The target, a lysozyme inhibitor LprI N-terminal domain-containing protein from Erwiniaceae, poses a problem of mixed chemistry. Its helices present leucine, methionine, alanine and aromatic side chains alongside amides and charged groups, so a binder must cover nonpolar surface while leaving polar atoms either water or a partner. The binder here is a nanobody (VHH). Every structure is a computed model, and every binding outcome a prediction drawn from it rather than a measurement.

Target sequence: MDPKIVKKEADTDMTQQSVKANLQQEMLDRCEKELDALKTVSPENYRSRMTAFSELMAAANQYATIRNEMDERTTSTVDALYQYRTSRICAGISWILLKALSENGEGHR

Starting nanobody: QLQLVESGGGLVQAGGSMRLSCAASRNISTLSMGWHRQAPGKQRELVAKILLGITDYADSVKGRFTISRDNTKNTVYLQMNSLKVEDTAVYYCAAFTLINFETYWGQGTQVTVSS

Predicted structure:
């Protein structure tokens, strides 16, 4: 492979990783805002969702302590699993918030 | 890259109070932030952590220590009350993200509790 082509592909790959990281950060930022809104709209659901996040974080912390001892293929898979679990919790928060706001707008019940 | 700078450590008498600060070089609202400590000859241990307003504490500090954050200042605090000699340690600020599991550490700040 031409060194220029290889270098260009590496630069493109780093740009794609940067875009991917930004999208994940935006998802987390929105998730935080929606969770905060849920605190006011539905305190019970807020508490439940905070508990779910706490459990995920505890598992992620345990994984992080051993991650450096694992091979790249395994860490790539486990990273993706935790990213997926995070996305599912945040999607659930969005759904619960939308549902709670819709019920309030319909006279609540 | 994320840089963390601790401050606020020093010498304090047993029963006293002290507040540590950890200034971050970027937004911390979605990071898991925490304080660890390492006493001479001992392993580094988790003291407190905070994510999205959810806090957790080591049993040895519950009721005495409070972790909090100010997202507008990108700063995390550790309020330490009713300090004991066994709280003497170097205190480290740590952060990590669920995006890539990278952990960032501060340089540490010494807390010394005299009897």
């Amino acid at each position: 492979m031409d060194p220029k082509i290889v270098k260009k592909e590496a630069d493109t790959d780093m740009t794609q990783q940067s875009v991917k990281a930004n999208l994940q950060q935006e998802m987390l930022d929105r998730c935080e805002k929606e969770l905060d809104a849920l605190k006011t709209v539905s305190p019970e659901n807020y508490r439940s969702r905070m508990t779910a996040f706490s459990e995920l974080m505890a598992a992620a912390n345990q994984y992080a302590t051993i991650r450096n001892e694992m091979d790249e293929r395994t860490t790539s898979t486990v990273d993706a699993l935790y990213q997926y679990r995070t996305s599912r919790i945040c999607a659930g928060i969005s759904w619960i918030l939308l549902k709670a706001l819709s019920e309030n707008g319909e006279g609540h019940r | 890259q994320l840089q963390l700078v601790e401050s606020g450590g020093g010498l304090v008498q047993a029963g006293g109070s002290m507040r540590l600060s950890c200034a971050a070089s970027r937004n911390i609202s979605t990071l898991s932030m925490g304080w660890h400590r390492q006493a001479p000859g001992k392993q580094r241990e988790l003291v407190a952590k905070i994510l999205l307003g959810i806090t957790d504490y080591a049993d040895s500090v519950k009721g005495r220590f409070t972790i909090s954050r100010d997202n507008t200042k990108n700063t995390v605090y550790l309020q330490m009350n009713s300090l004991k000699v066994e709280d003497t340690a170097v205190y480290y600020c740590a952060a990590f993200t669920l995006i890539n599991f990278e952990t960032y550490w501060g340089q540490g700040t010494q807390v010394t509790v005299s009897s």

Residues are numbered sequentially along each chain, not by an antibody scheme. Each variant changes the nanobody and is built on, and compared with, the incumbent, meaning the best design so far.

## Variant 1: p.Ser29Thr

In CDR1, p.Ser29Thr adds a methyl group to a serine that hydrogen-bonds to target Glu32. Predicted binding is essentially unchanged, and the starting design remains the incumbent. Thr29 lacks that bond and only grazes target Asp29, while binder Thr30 and Ile54 lose contact with target Asp29 and Ser54, respectively. These interactions appear to count for little.

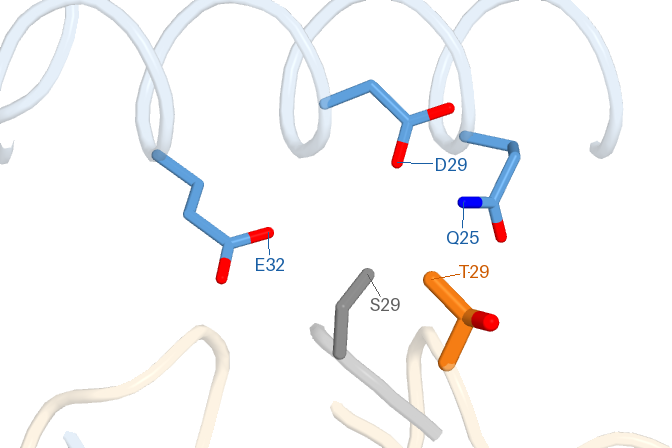
Close-up of p.Ser29Thr, with the old side chain in gray, the new one in orange, and target Gln25, Asp29 and Glu32 in blue. Here and below, any dashes link polar atoms that lie close in one sampled model; the text goes by what most predictions agree on, which may be fewer bonds.

## Variant 2: p.Phe96Trp

The change p.Phe96Trp enlarges a CDR3 ring that rests against target Ala60 and Asn61. The variant ranks worse and is set aside. It cannot be placed on the target with confidence, so its contacts are unknown, but an indole may be too bulky to lie so close to the helix.

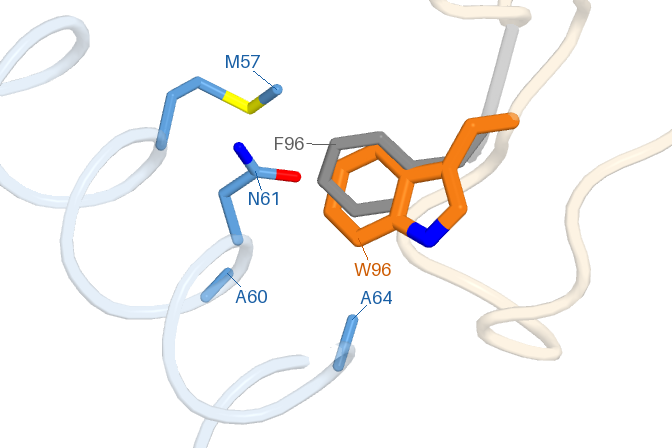
The p.Phe96Trp change beside target Met57, Ala60, Asn61 and Ala64.

## Variant 3: p.Thr30Ser

Thr30 of CDR1 hydrogen-bonds to target Gln25 and lies against Leu28 and Asp29; p.Thr30Ser removes its methyl group. The variant ranks about level with the incumbent, which stays. Ser30 keeps only the Leu28 contact, and binder Ile54 parts from target Ser54. The bond to Gln25 therefore seems dispensable.

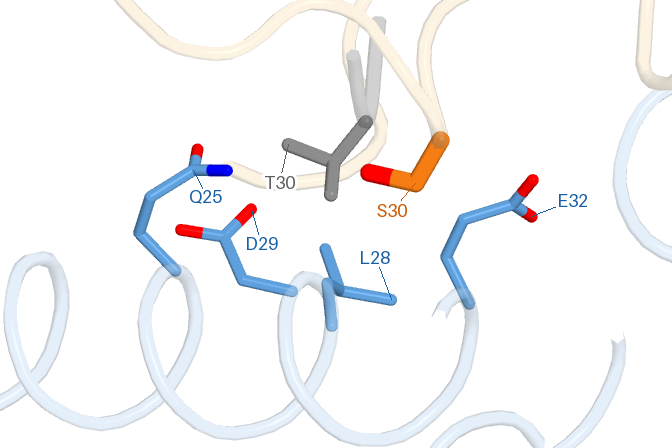
The p.Thr30Ser change with target Gln25, Leu28, Asp29 and Glu32.

## Variant 4: p.Phe96Tyr

With p.Phe96Tyr, the CDR3 ring facing target Ala60 and Asn61 acquires a hydroxyl. Predicted binding is weaker, so phenylalanine is retained. No reliable complex emerges. Tyrosine and tryptophan both add size and a polar group, and either property could be unwelcome here.

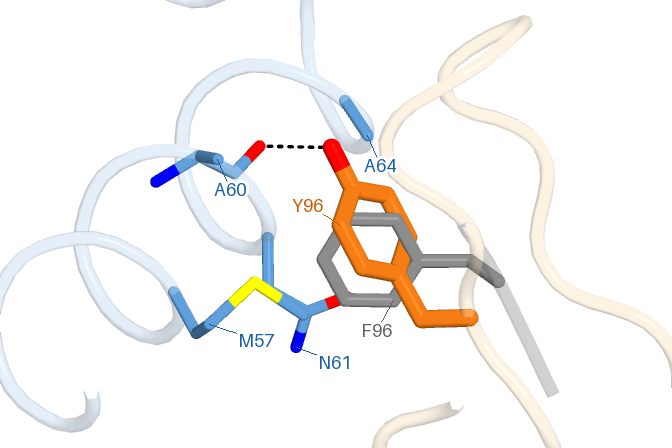
Target Met57, Ala60, Asn61 and Ala64 around p.Phe96Tyr.

## Variant 5: p.Asn100Leu

In CDR3, p.Asn100Leu puts a hydrocarbon in place of an amide that brushes target Arg67 and Asp79. By the model, this variant is less likely to bind, and it is dropped. Its placement is uncertain. Leucine may suit these charged neighbours poorly, or asparagine may help shape the loop.

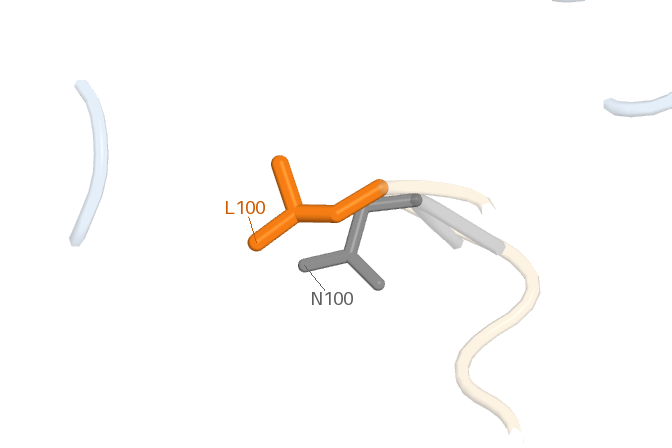
Close-up of p.Asn100Leu, with no target residue near enough to be drawn.

## Variant 6: p.Leu31Tyr

Leu31 of CDR1 has no consistent contact with the target, and p.Leu31Tyr replaces it with a longer, aromatic residue. Predicted binding is stronger, making this variant the incumbent. Tyr31 just reaches target Gln25. In CDR3, Leu98 now meets target Ala60, and Ile99 meets target Ala21 but loses its backbone hydrogen bond to Gln83. Binder Thr30 and Ile54 release target Asp29 and Ser54. With so light a direct contact, the benefit may come from the loops settling differently.

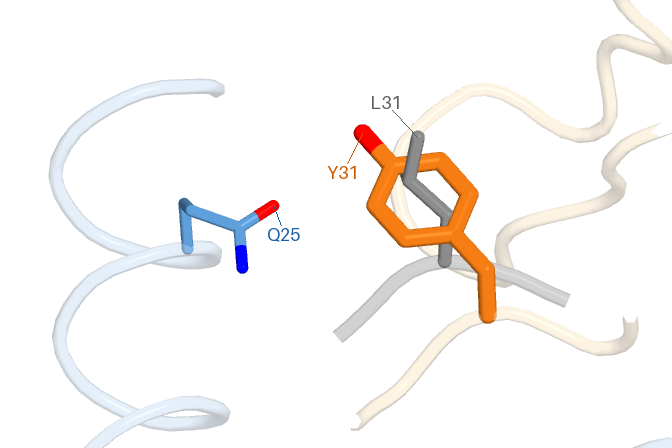
The p.Leu31Tyr change next to target Gln25.

## Variant 7: p.Ile99Glu and p.Phe101Lys

Together, p.Ile99Glu and p.Phe101Lys bring charges into CDR3. Ile99 lies against target Ala21, Gln24, Gln25 and Leu28, while Phe101 sits among target Ala60, Tyr63, Arg67, Asp79 and Tyr82. Predicted binding is greatly reduced, and neither change is kept. The model finds no dependable binding arrangement. Charged groups are costly to strip of water and probably cannot replace this nonpolar packing, although the share of each change is unknown.

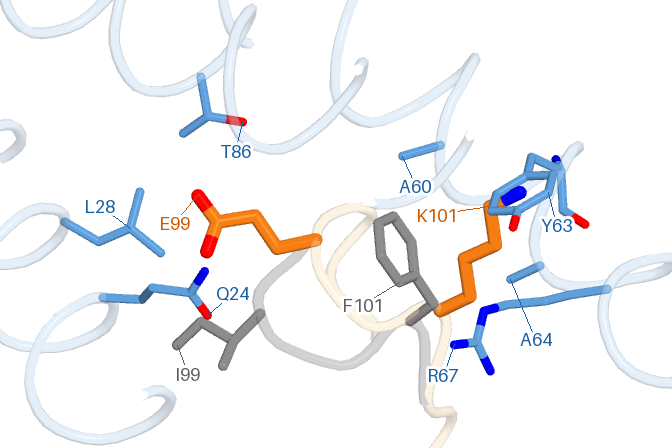
The p.Ile99Glu and p.Phe101Lys variant laid onto the earlier design's pose, with target Gln24, Leu28, Ala60, Tyr63, Ala64, Arg67 and Thr86.

## Variant 8: p.Thr103Ser

The change p.Thr103Ser trims a CDR3 residue in marginal contact with target Asn61. The variant ranks far worse, and threonine stays. The complex is no longer modelled with confidence, and the original contact does not explain so large an effect. One possibility is that the branched threonine steadies the base of the loop.

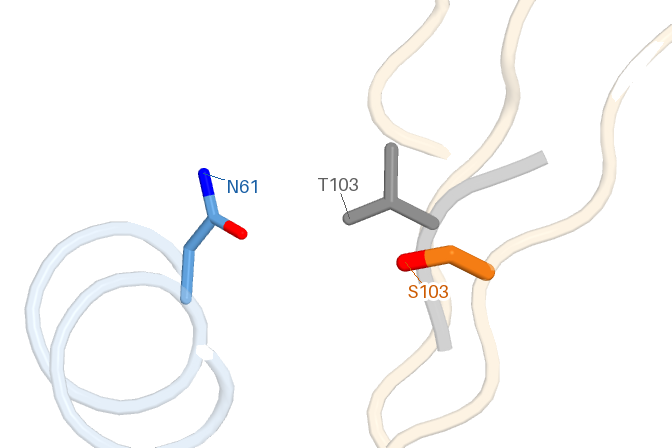
The p.Thr103Ser change near target Asn61.

## Variant 9: p.Ser29Glu

In the incumbent, Ser29 of CDR1 rests against target Glu32; p.Ser29Glu makes it longer and acidic. The modelled interface deteriorates, and the change is not adopted. Glu29 lies close to target Asp36, suggesting repulsion between like charges, perhaps compounded by the added bulk.

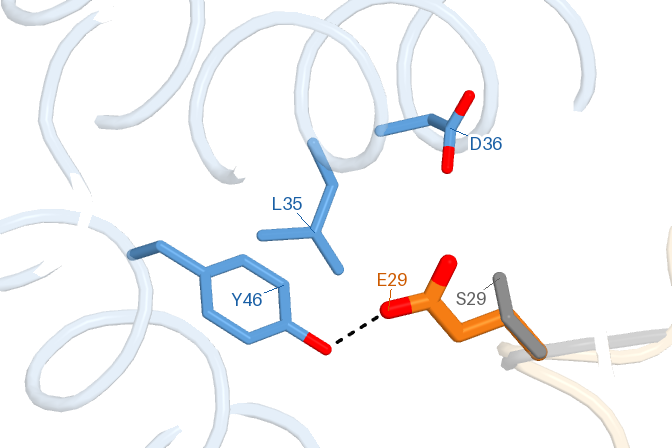
The p.Ser29Glu change, with the old binder laid onto the new pose beside target Leu35, Asp36 and Tyr46.

## Variant 10: p.Ser29Ile

Through p.Ser29Ile, the same serine beside target Glu32 becomes branched and nonpolar. Predicted binding is reduced, leaving the incumbent in place. Ile29 still touches Glu32, so the contacts offer no clear cause. Since threonine is tolerated but glutamate and isoleucine are disfavored, size may matter regardless of charge.

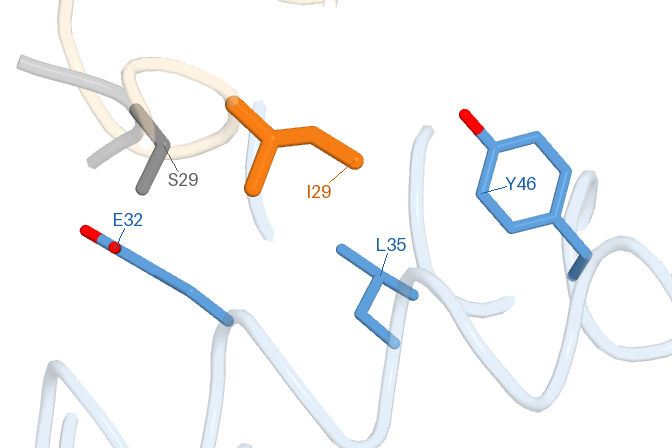
Target Glu32, Leu35 and Tyr46 around p.Ser29Ile.

## Variant 11: p.Ser32Asp

The change p.Ser32Asp places a carboxylate at a CDR1 position that contacts target Met57. This variant ranks better and becomes the incumbent, carrying both Tyr31 and Asp32. The Met57 contact persists, whereas binder Leu98 loses target Ala60 and binder Ile99 loses target Gln25. No new interaction accounts for the gain, though aspartate may suit the nearby amide of target Asn61.

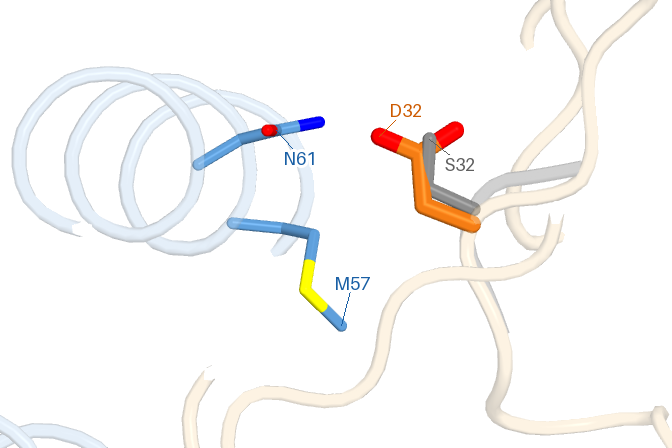
The p.Ser32Asp change with target Met57 and Asn61.

## Variant 12: p.Ser29Gly and p.Thr97Ser

Here p.Ser29Gly removes the CDR1 side chain that meets target Glu32, and p.Thr97Ser trims a CDR3 residue with no sustained target contact. Predicted binding is much stronger, and both changes pass into the new incumbent.

Gly29 only skims Glu32, and Ser97 still has no stable partner on the target. Elsewhere, binder Thr30 and Leu51 gain packing against target Phe53, and binder Asp32 hydrogen-bonds to target Asn61, while binder Ile99 leaves target Ala21. Glycine's small size and backbone freedom may let CDR1 seat more closely, but its contribution cannot be separated from that of Ser97.

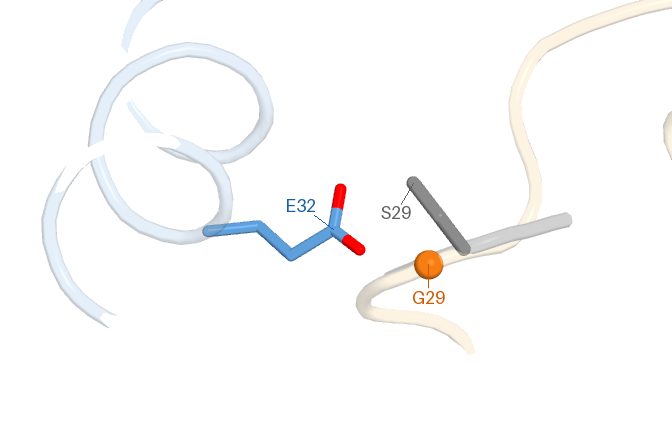
The p.Ser29Gly change beside target Glu32.

## Variant 13: p.Phe96Val and p.Leu98Lys

In CDR3, p.Phe96Val shrinks a residue covering target Met57, Ala60, Asn61 and Ala64, and p.Leu98Lys charges one that contacts target Leu56, Met57 and Thr86. The modelled interface deteriorates sharply, and the pair is discarded.

Val96 scarcely reaches Ala64. Lys98 lies along Met57 and Asn61, hydrogen-bonding to the latter. Binder Thr30 and Leu51 lose target Phe53, and binder Asp32 loses target Met57. In exchange, target Asp29 gains a contact with binder Asn27 and a hydrogen bond with binder Thr30, and binder Leu52 reaches Met57. These additions apparently cannot repay the lost nonpolar packing, though neither change can be blamed alone.

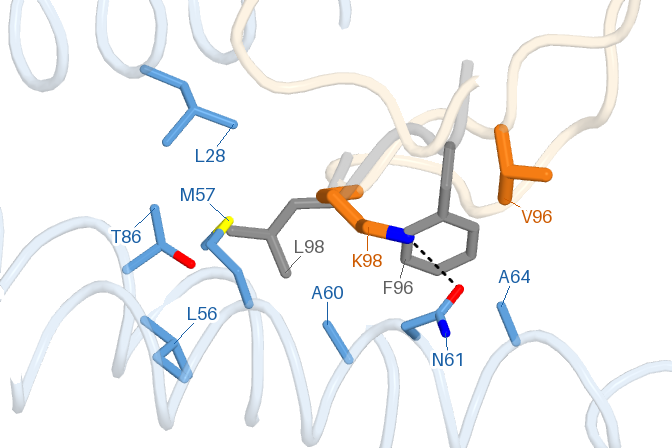
The p.Leu98Lys and p.Phe96Val changes among target Leu28, Leu56, Met57, Ala60, Asn61, Ala64 and Thr86.

## Variant 14: p.Leu52Gly

Leu52 of CDR2 sits against target Leu35, Met50 and Phe53, and p.Leu52Gly deletes its side chain. The model rates the variant less likely to bind, so leucine stays. Gly52 makes only faint contact with Met50. Binder Leu51 picks up that methionine, but binder Thr30 and Leu98 lose target Phe53 and Leu56, respectively. The likely cost is a hydrophobic patch left partly uncovered.

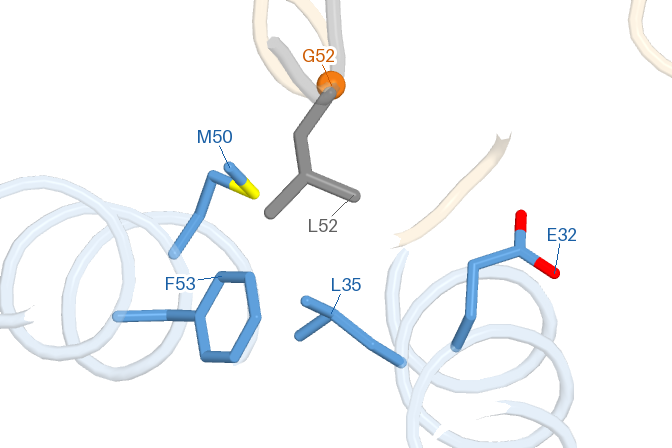
The p.Leu52Gly change facing target Glu32, Leu35, Met50 and Phe53.

## Variant 15: p.Gly29Leu

With p.Gly29Leu, a nonpolar side chain appears where the CDR1 glycine lightly touches target Glu32. Predicted binding is much weaker, and the incumbent stands. Leu29 rests on Glu32, which loses its hydrogen bond to Asn71 of the binder framework. Binder Leu51 and Leu98 part from target Phe53 and Leu56, although binder Ile99 regains target Ala21 and Gln25. The added bulk plausibly shifts the nanobody off its closer fit.

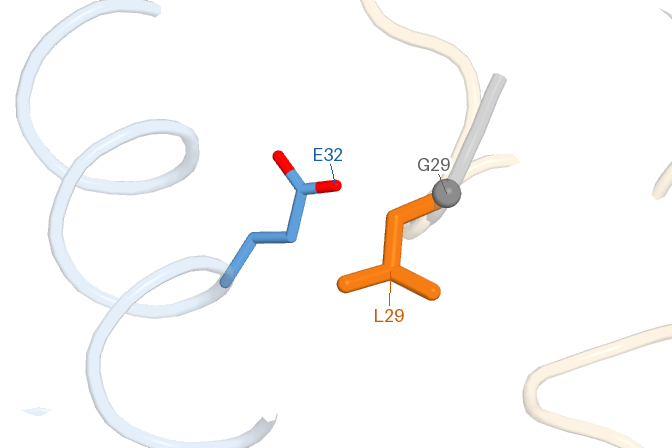
The p.Gly29Leu change next to target Glu32.

## Variant 16: p.Gly29His

The change p.Gly29His sets a polar ring at the same CDR1 position, where glycine grazes target Glu32. The variant ranks far worse and is not carried forward. His29 both contacts and hydrogen-bonds to Glu32, yet binder Asp32, Leu51 and Leu52 lose target Met57, Phe53 and Leu35, respectively. As with leucine, a local gain seems to cost packing elsewhere, pointing to size or backbone freedom more than polarity.

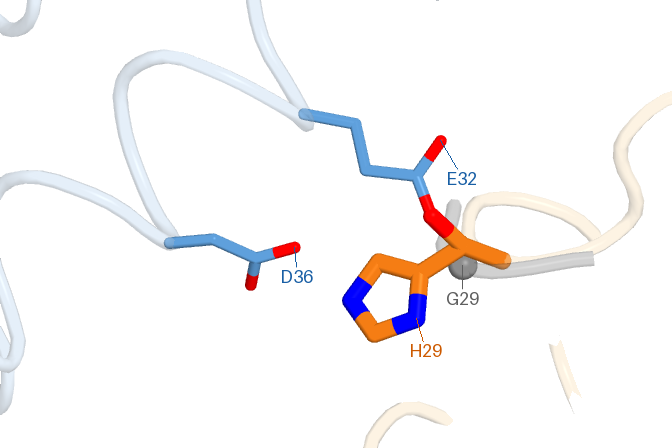
The p.Gly29His change with target Glu32 and Asp36.

## The best design and what the target favors

Variant 12 is the best overall and ranks far better than the start in predicted binding. It carries p.Ser29Gly, p.Leu31Tyr, p.Ser32Asp and p.Thr97Ser.

Final nanobody: QLQLVESGGGLVQAGGSMRLSCAASRNIGTYDMGWHRQAPGKQRELVAKILLGITDYADSVKGRFTISRDNTKNTVYLQMNSLKVEDTAVYYCAAFSLINFETYWGQGTQVTVSS

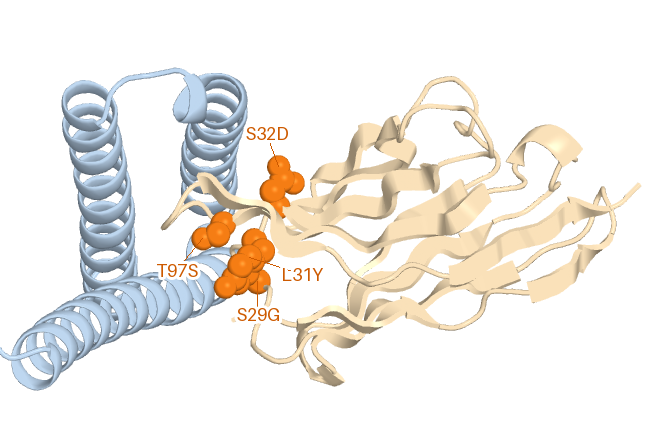
The whole final complex, with the target in pale blue, the binder in pale orange, and side chains that differ from the start as orange spheres.

The predictions favor a nonpolar core supplied by CDR2 and CDR3. Binder Leu51, Leu52 and Ile54 cover the target patch around Leu35, Met50, Phe53 and Met57. Binder Phe96 and Leu98 follow the target helix from Leu56 to Ala64, Ile99 meets target Gln24 and Leu28, and Phe101 lodges by target Tyr63 and Tyr82. Phenylalanine is preferred to either larger aromatic at binder position 96, while the case for nonpolar residues at 98, 99 and 101 rests on paired changes.

Around this core, the favored design matches polar groups: binder Arg26 forms a salt bridge with target Asp29, Tyr31 rests on target Gln25, and Asp32 and Asn71 hydrogen-bond to target Asn61 and Glu32. The predictions also favor a small residue at binder position 29, with glycine alongside Ser97 ranking best, and keeping Asn100 and Thr103 despite their slight contacts. They disfavor bulk at position 29, stripping the side chain from Leu52, and trading the nonpolar contacts of CDR3 for charges, even when a new hydrogen bond comes with the trade.